The target is an HPr domain-containing protein from Leptotrichiaceae.

Target sequence: MVSKSLTFNGPQGMHARPAGALVKKAKEFESKIELVYNGNSFNAKAITKLLSAGIKSGAEITVTADGPDEEKALESVSEFISNIVD

Starting nanobody, numbered sequentially along the chain: QWQLVESGGGLVQAGGSLRLSCTASGFTFRIGVMGWYRQTAGNEREWVAFITRRGEIVYADSVKGRFTISRDNAKNTVYLQMNSLKPEDTAVYYCAAYLPGVSGSSDDDADYWGQGTPVTVSS

Modelled complex:
């Protein structure tokens, strides 16, 4: 398992548009991918969990990846989140 | 004590419309995401549409442009307007509700489920 902490800067939080795009990106990988926020883990492949997480702009989150492609998954998903402008 | 109560299902011909509703009753706490799943015989439940308390909406690709979800937070009620119905929309439709900030591993890991309301679309 690998992890990376980052600041989520989506200006309207983890709303439907960035959440849907993140789910699509995360589903490219076999690894289990989670966002950790406020001590709770949310599956990045589950749109309803991302929408219900309450992740706001400026939130500190940790991305975790655990599986056969975990390093590629972590790198790709973290870069994707860092580039969210929506 | 608490429950999700669905209504509005039934039999309709292809091209027709139905409006489902789901009311959360007996809840003393905030509900974050509400929405709809459907299940056909012999298959897993698939999500259809979800709406957040703030009105953010997600649709499954198979229903985009035909279904509209809306929400009345004062009544704790979610609605699904289903237009241009097709025989493949035939399923039992389940209301689902999610508490804010609760950890979970999958979409079908909703905190609360309704009993289901059958929809049949005949050709």
């Amino acid at each position: 398992m690998v992890s990376k902490s980052l600041t989520f800067n989506g200006p309207q939080g983890m709303h439907a548009r960035p959440a849907g795009a993140l789910v699509k990106k995360a589903k490219e990988f076999e690894s289990k991918i989670e966002l950790v926020y406020n001590g709770n883990s949310f599956n990045a492949k589950a749109i309803t969990k991302l929408l219900s997480a309450g992740i706001k702009s400026g939130a500190e989150i940790t991305v975790t990846a655990d599986g056969p492609d975990e390093e590629k998954a972590l790198e790709s998903v973290s870069e994707f989140i860092s580039n969210i402008v929506d | 004590q608490w429950q999700l109560v669905e209504s509005g299902g039934g039999l309709v011909q292809a091209g027709g419309s139905l409006r489902l509703s789901c009311t959360a009753s007996g809840f003393t706490f905030r509900i974050g995401v509400m929405g709809w799943y459907r299940q056909t015989a012999g298959n897993e439940r698939e999500w259809v549409a979800f709406i957040t308390r703030r009105g953010e909406i997600v649709y499954a690709d198979s229903v985009k442009g035909r279904f509209t979800i809306s929400r009345d937070n004062a009544k704790n009620t979610v609605y699904l307007q289903m237009n241009s119905l097709k025989p493949e929309d035939t399923a039992v439709y389940y209301c689902a509700a999610y508490l804010p900030g609760v950890s979970g591993s999958s979409d079908d890991d909703a905190d609360y489920w309704g009993q289901g309301t059958p929809v049949t679309v005949s050709s």

All structures and rankings here come from computation, and no affinity was measured.

Trial 1 changed S to T at position 105 in CDR3, and predicted affinity was essentially unchanged. Neither version could be placed reliably on the target, so there were no contacts to interpret. The starting design remained the reference, meaning the best design so far.

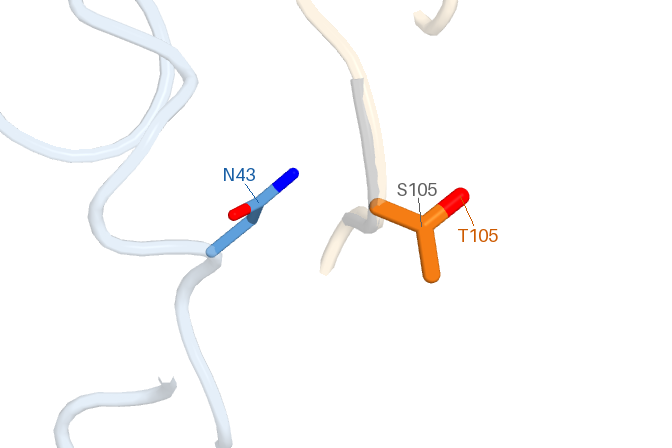
S to T at position 105 near target N43, with the old side chain gray, the new one orange and target residues blue. The close-ups each come from a single predicted structure, whose polar contacts are dashed; only those that persist from model to model count as bonds in the text.

Trial 2 combined E to D at position 56 in CDR2 with V to I at position 102 and S to T at position 105 in CDR3. It ranked about level with the reference. These conservative swaps left the binding mode unresolved and were not kept.

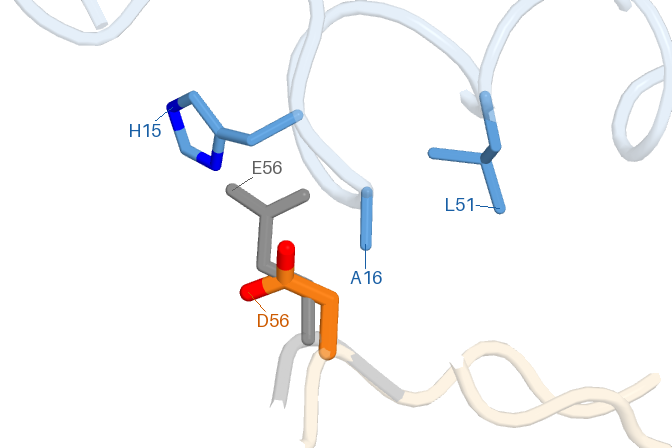
E to D at position 56, with target H15, A16 and L51.

Trial 3 made two CDR3 mutations, Y to N at position 98 and S to G at position 103, and predicted affinity increased. A credible complex now appeared. Binder N98 rested against target T48 and hydrogen-bonded to its side chain and backbone, while the backbone of binder G103 bonded to target K49. A smaller polar residue and a more flexible loop may have helped CDR3 settle against this helix, though neither mutation was tested alone. This became the reference.

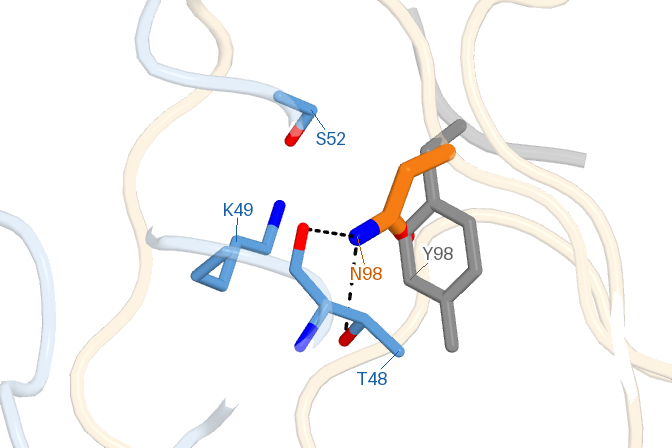
Y to N at position 98, with target T48, K49 and S52.

Trial 4 changed N to T at position 98, L to V at position 99 and D to V at position 107, and the ranking hardly moved. Binder T98 still touched target T48 but hydrogen-bonded to target S52 instead, and position 99 stayed peripheral. V107 gave up the aspartate's contacts with target N43 and K45, and binder Y37 lost its hydrogen bond to target T48. The contacts do not explain why these losses cost so little. The reference was retained.

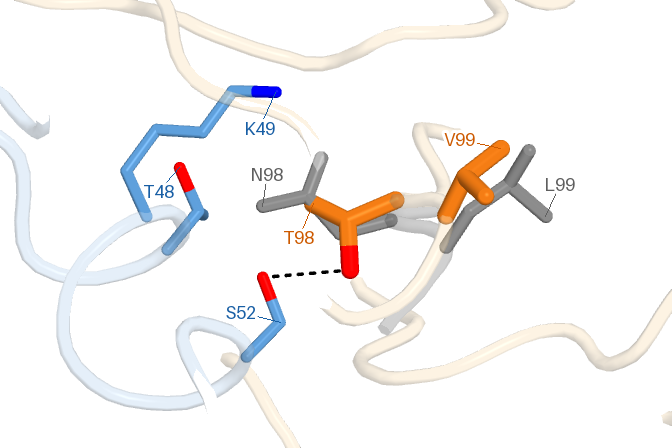
N to T at position 98 and L to V at position 99, with target T48, K49 and S52.

Trial 5 introduced S to N at position 105, S to H at position 106 and A to H at position 110. Predicted binding was weaker. Both serines had hydrogen-bonded to target N43 through their backbones, while A110 had no consistent partner. The mutant could no longer be placed reliably, perhaps because the larger side chains disturbed the fit of CDR3.

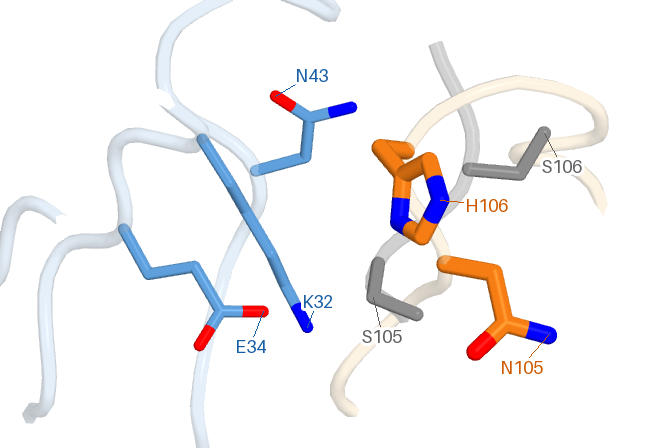
S to N at position 105 and S to H at position 106, with target K32, E34 and N43.

Trial 6 changed N to Q at position 98, P to E at position 100 and G to P at position 104. It was far superior by the score. Binder Q98 lay against target K49 and S52, replacing the asparagine's bonds to T48. E100 had no lasting contact, and P104 only grazed target N40, where glycine had formed backbone hydrogen bonds with target S41 and N43.

Elsewhere, binder V33 moved from target S52 to T48, binder F50 met target I47, and binder S106 replaced V102 in making a backbone bond to target K49. Binder Y37 lost its hydrogen bond to target T48. Proline restricts the backbone, so relocating it plausibly reshaped CDR3 and allowed better packing, but the credit belongs to the set. All three mutations were carried forward.

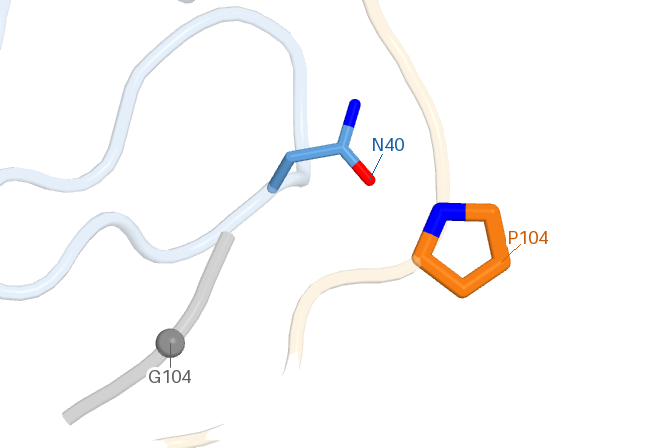
G to P at position 104 near target N40, with the old binder overlaid on the new pose.

Trial 7 changed T to V at position 52 in CDR2, and the design ranked higher. Both side chains contacted target L51, but valine has a methyl in place of the hydroxyl, which probably suits a leucine neighbor better. Binder Y37 also gained packing against target T48, and binder E56 gained a hydrogen bond to target H15. This became the reference.

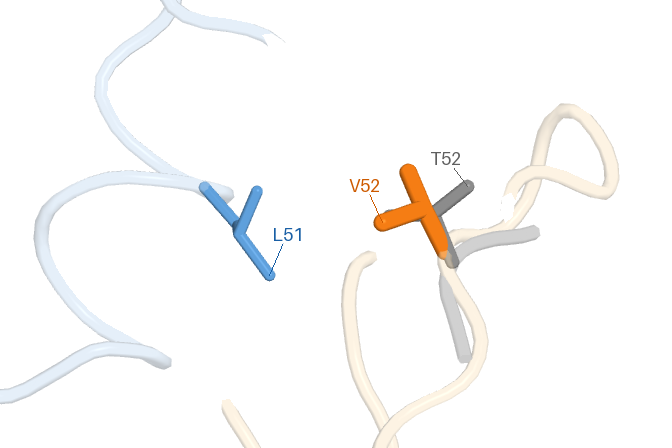
T to V at position 52, with target L51.

Trial 8 restored three starting residues: Q to Y at position 98, G to S at position 103 and P to G at position 104. Predicted affinity decreased sharply. The binder shifted, and CDR3 gained hydrogen bonds to target N40, S41, N43 and S52. However, Y98 did not reach target S52, and the proline's packing against target N40, F42 and K49 disappeared. Binder Y37 and F50 lost their packing on target T48 and I47, respectively, and the salt bridge from binder D61 to target K24 broke. The added hydrogen bonds apparently could not compensate for the poorer overall fit.

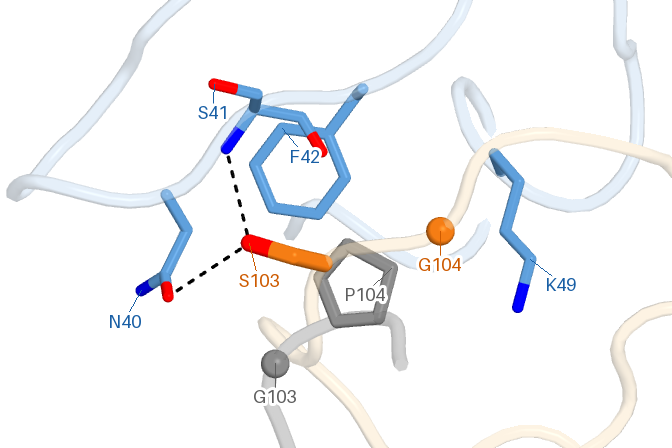
P to G at position 104 and G to S at position 103, with target N40, S41, F42 and K49.

Trial 9 changed D to T at position 109 in CDR3, and predicted binding was much weaker. The backbone bond to target T48 survived and threonine added a contact with target A46, while binder Y37 lost its packing on T48. These small changes do not readily explain so large a drop. Aspartate may support the loop's shape or complement the nearby target lysines.

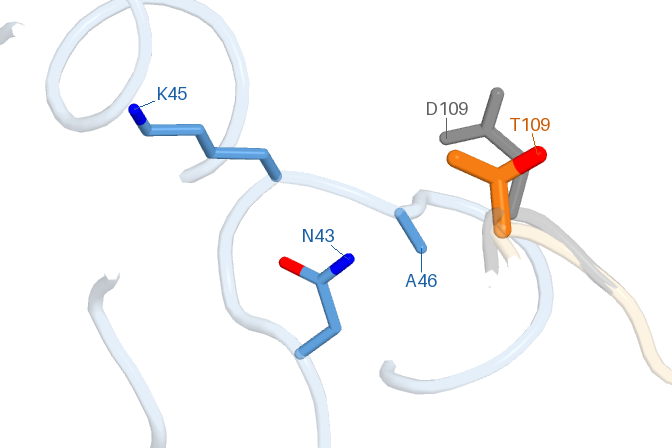
D to T at position 109, with target N43, K45 and A46.

Trial 10 paired R to Y at position 54 in CDR2 with D to Q at position 108 in CDR3, and it ranked lower. Binder R54 had only brushed target H15, and tyrosine found no stable partner. Q108 kept the backbone bond to target K49. Losing a negative charge near that lysine is a possible cause, but the two mutations were not separated.

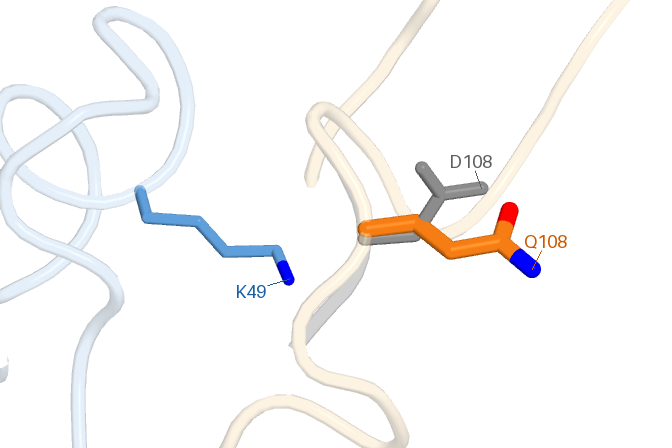
D to Q at position 108, with target K49.

Trial 11 changed V to Y at position 33 in CDR1 and I to V at position 57 in CDR2. The result was far inferior by the score, and no dependable complex emerged. Binder V33 had nestled against target T48 and L51, whereas I57 had scarcely reached target A16. Crowding by the tyrosine ring is therefore the likelier explanation, though it was not tested alone.

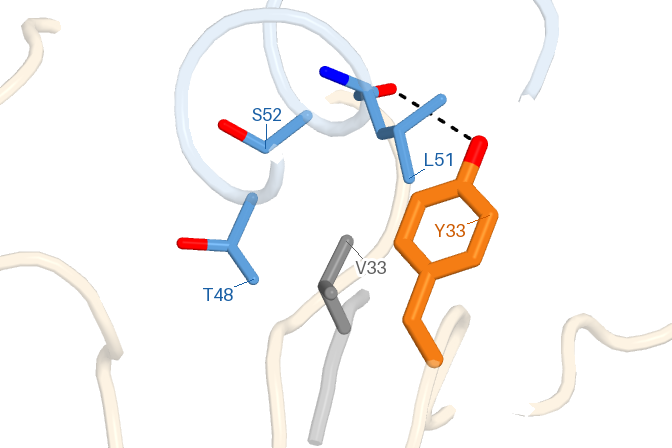
V to Y at position 33, with target T48, L51 and S52.

Trial 12 changed E to N at position 56 and G to P at position 103, leaving predicted affinity about the same. The shorter N56 lost the glutamate's hydrogen bonds to target H15 and the A16 backbone. Binder P103 took over the packing against target N40 from binder P104. Either those bonds mattered little or the two mutations offset each other, and neither was kept.

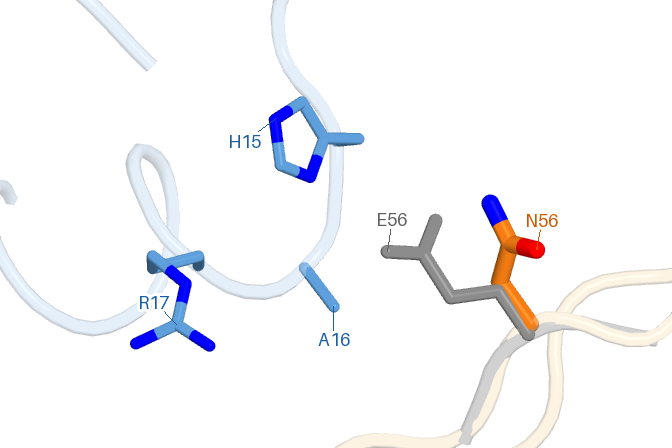
E to N at position 56, with target H15, A16 and R17.

Trial 13 changed Q to L at position 98, and predicted affinity was much lower. Leucine touched the same target residues, T48, K49 and S52. Although binder Y37 gained a hydrogen bond to target T48, binder F50 lost its packing on target I47, binder D61 its salt bridge to target K24, and binder D107 its packing on target K32. A branched hydrophobic side chain may sit poorly in this polar patch and disturb how the whole binder is seated.

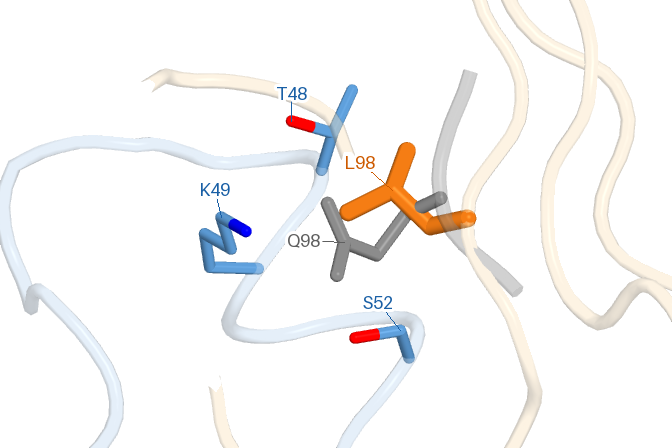
Q to L at position 98, with target T48, K49 and S52.

Trial 14, D to Y at position 107, roughly tied with the reference. Tyrosine gave up the salt bridge to target K32 but lay across target K32, E34 and N43. It kept the backbone bond to N43 and added hydrogen bonds to that residue and the target I33 backbone. Broader contact seems to have balanced the lost charge pair, and the reference stayed as it was.

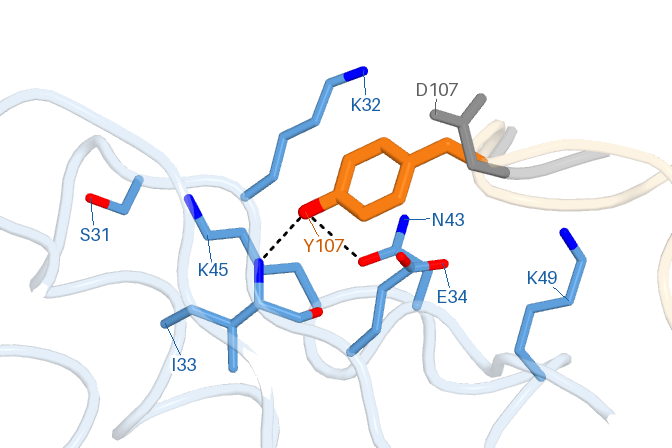
D to Y at position 107, with target residues including K32, I33, E34 and N43.

Trial 15 changed L to N at position 99, and predicted affinity decreased. Both residues made only marginal contact with target S52, yet binder P104 lost its packing against target N40, F42 and K49. Position 99 may therefore support the loop indirectly. Valine was tolerated in trial 4, in a different background, which fits a preference for a hydrophobic residue.

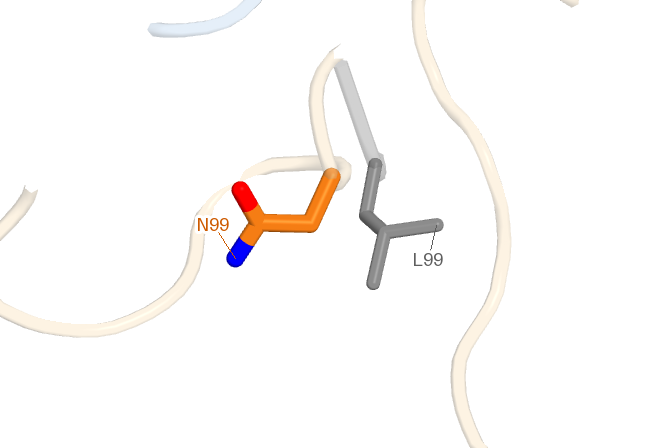
L to N at position 99, with no target residue near enough to draw.

Trial 16 combined D to K at position 107 with D to Q at position 109, and it ranked far lower. K107 lost the salt bridge to target K32 and the backbone bond to target N43, while Q109 kept its backbone bond to target T48. Binder Y37 lost its packing on T48, and binder P104 and S106 lost their contacts with target K49. Repulsion from this lysine-rich surface is plausible, although trial 9 suggests that replacing D109 could be costly by itself.

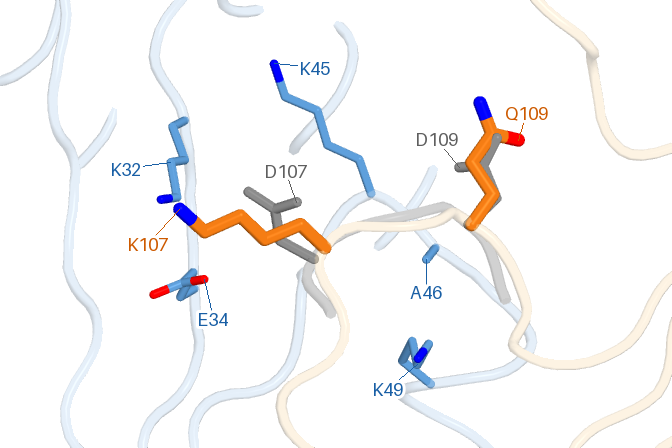
D to Q at position 109 and D to K at position 107, with target K32, E34, K45, A46 and K49.

The best design overall came from trial 7: QWQLVESGGGLVQAGGSLRLSCTASGFTFRIGVMGWYRQTAGNEREWVAFIVRRGEIVYADSVKGRFTISRDNAKNTVYLQMNSLKPEDTAVYYCAAQLEGVGPSSDDDADYWGQGTPVTVSS

It carried T to V at position 52, Y to Q at position 98, P to E at position 100, S to G at position 103 and G to P at position 104. It ranked far higher than the start, and its interface was predicted with moderate confidence.

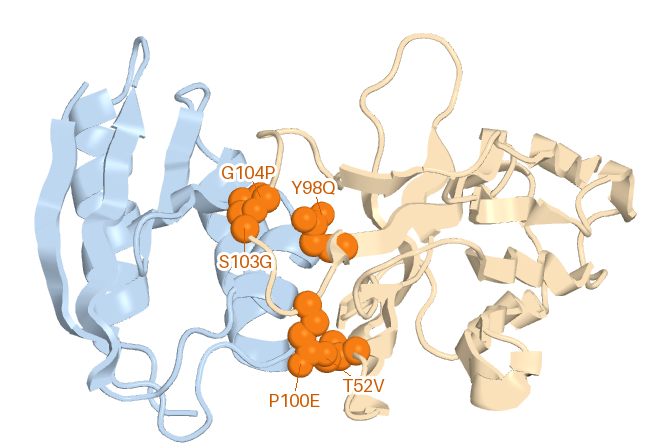
The final complex, with the target pale blue, the binder pale orange and side chains that differ from the start as orange spheres.

For this target, the predictions favor hydrophobic cover over its helical I47, T48 and L51, supplied by compact valines at binder positions 33 and 52 and by aromatic Y37, W47 and F50. In CDR3, they favor glutamine at 98 against target T48, K49 and S52, a hydrophobic residue at 99, and a loop that presents P104 to target N40, F42 and K49.

They also favor acidic residues around the target's lysines. Binder D61, D107 and D111 paired with target K24, K32 and K49, respectively, although tyrosine served about as well at 107. The backbones of binder positions 106 to 109 bonded to target N43, T48 and K49, and aspartate was preferred at 109.

The predictions argue most directly against leucine at 98, asparagine at 99 and threonine at 109. With less certainty, because those mutations came in groups, they also discourage a bulky residue at 33, glycine at 104, lysine at 107 and loss of the negative charge at 108.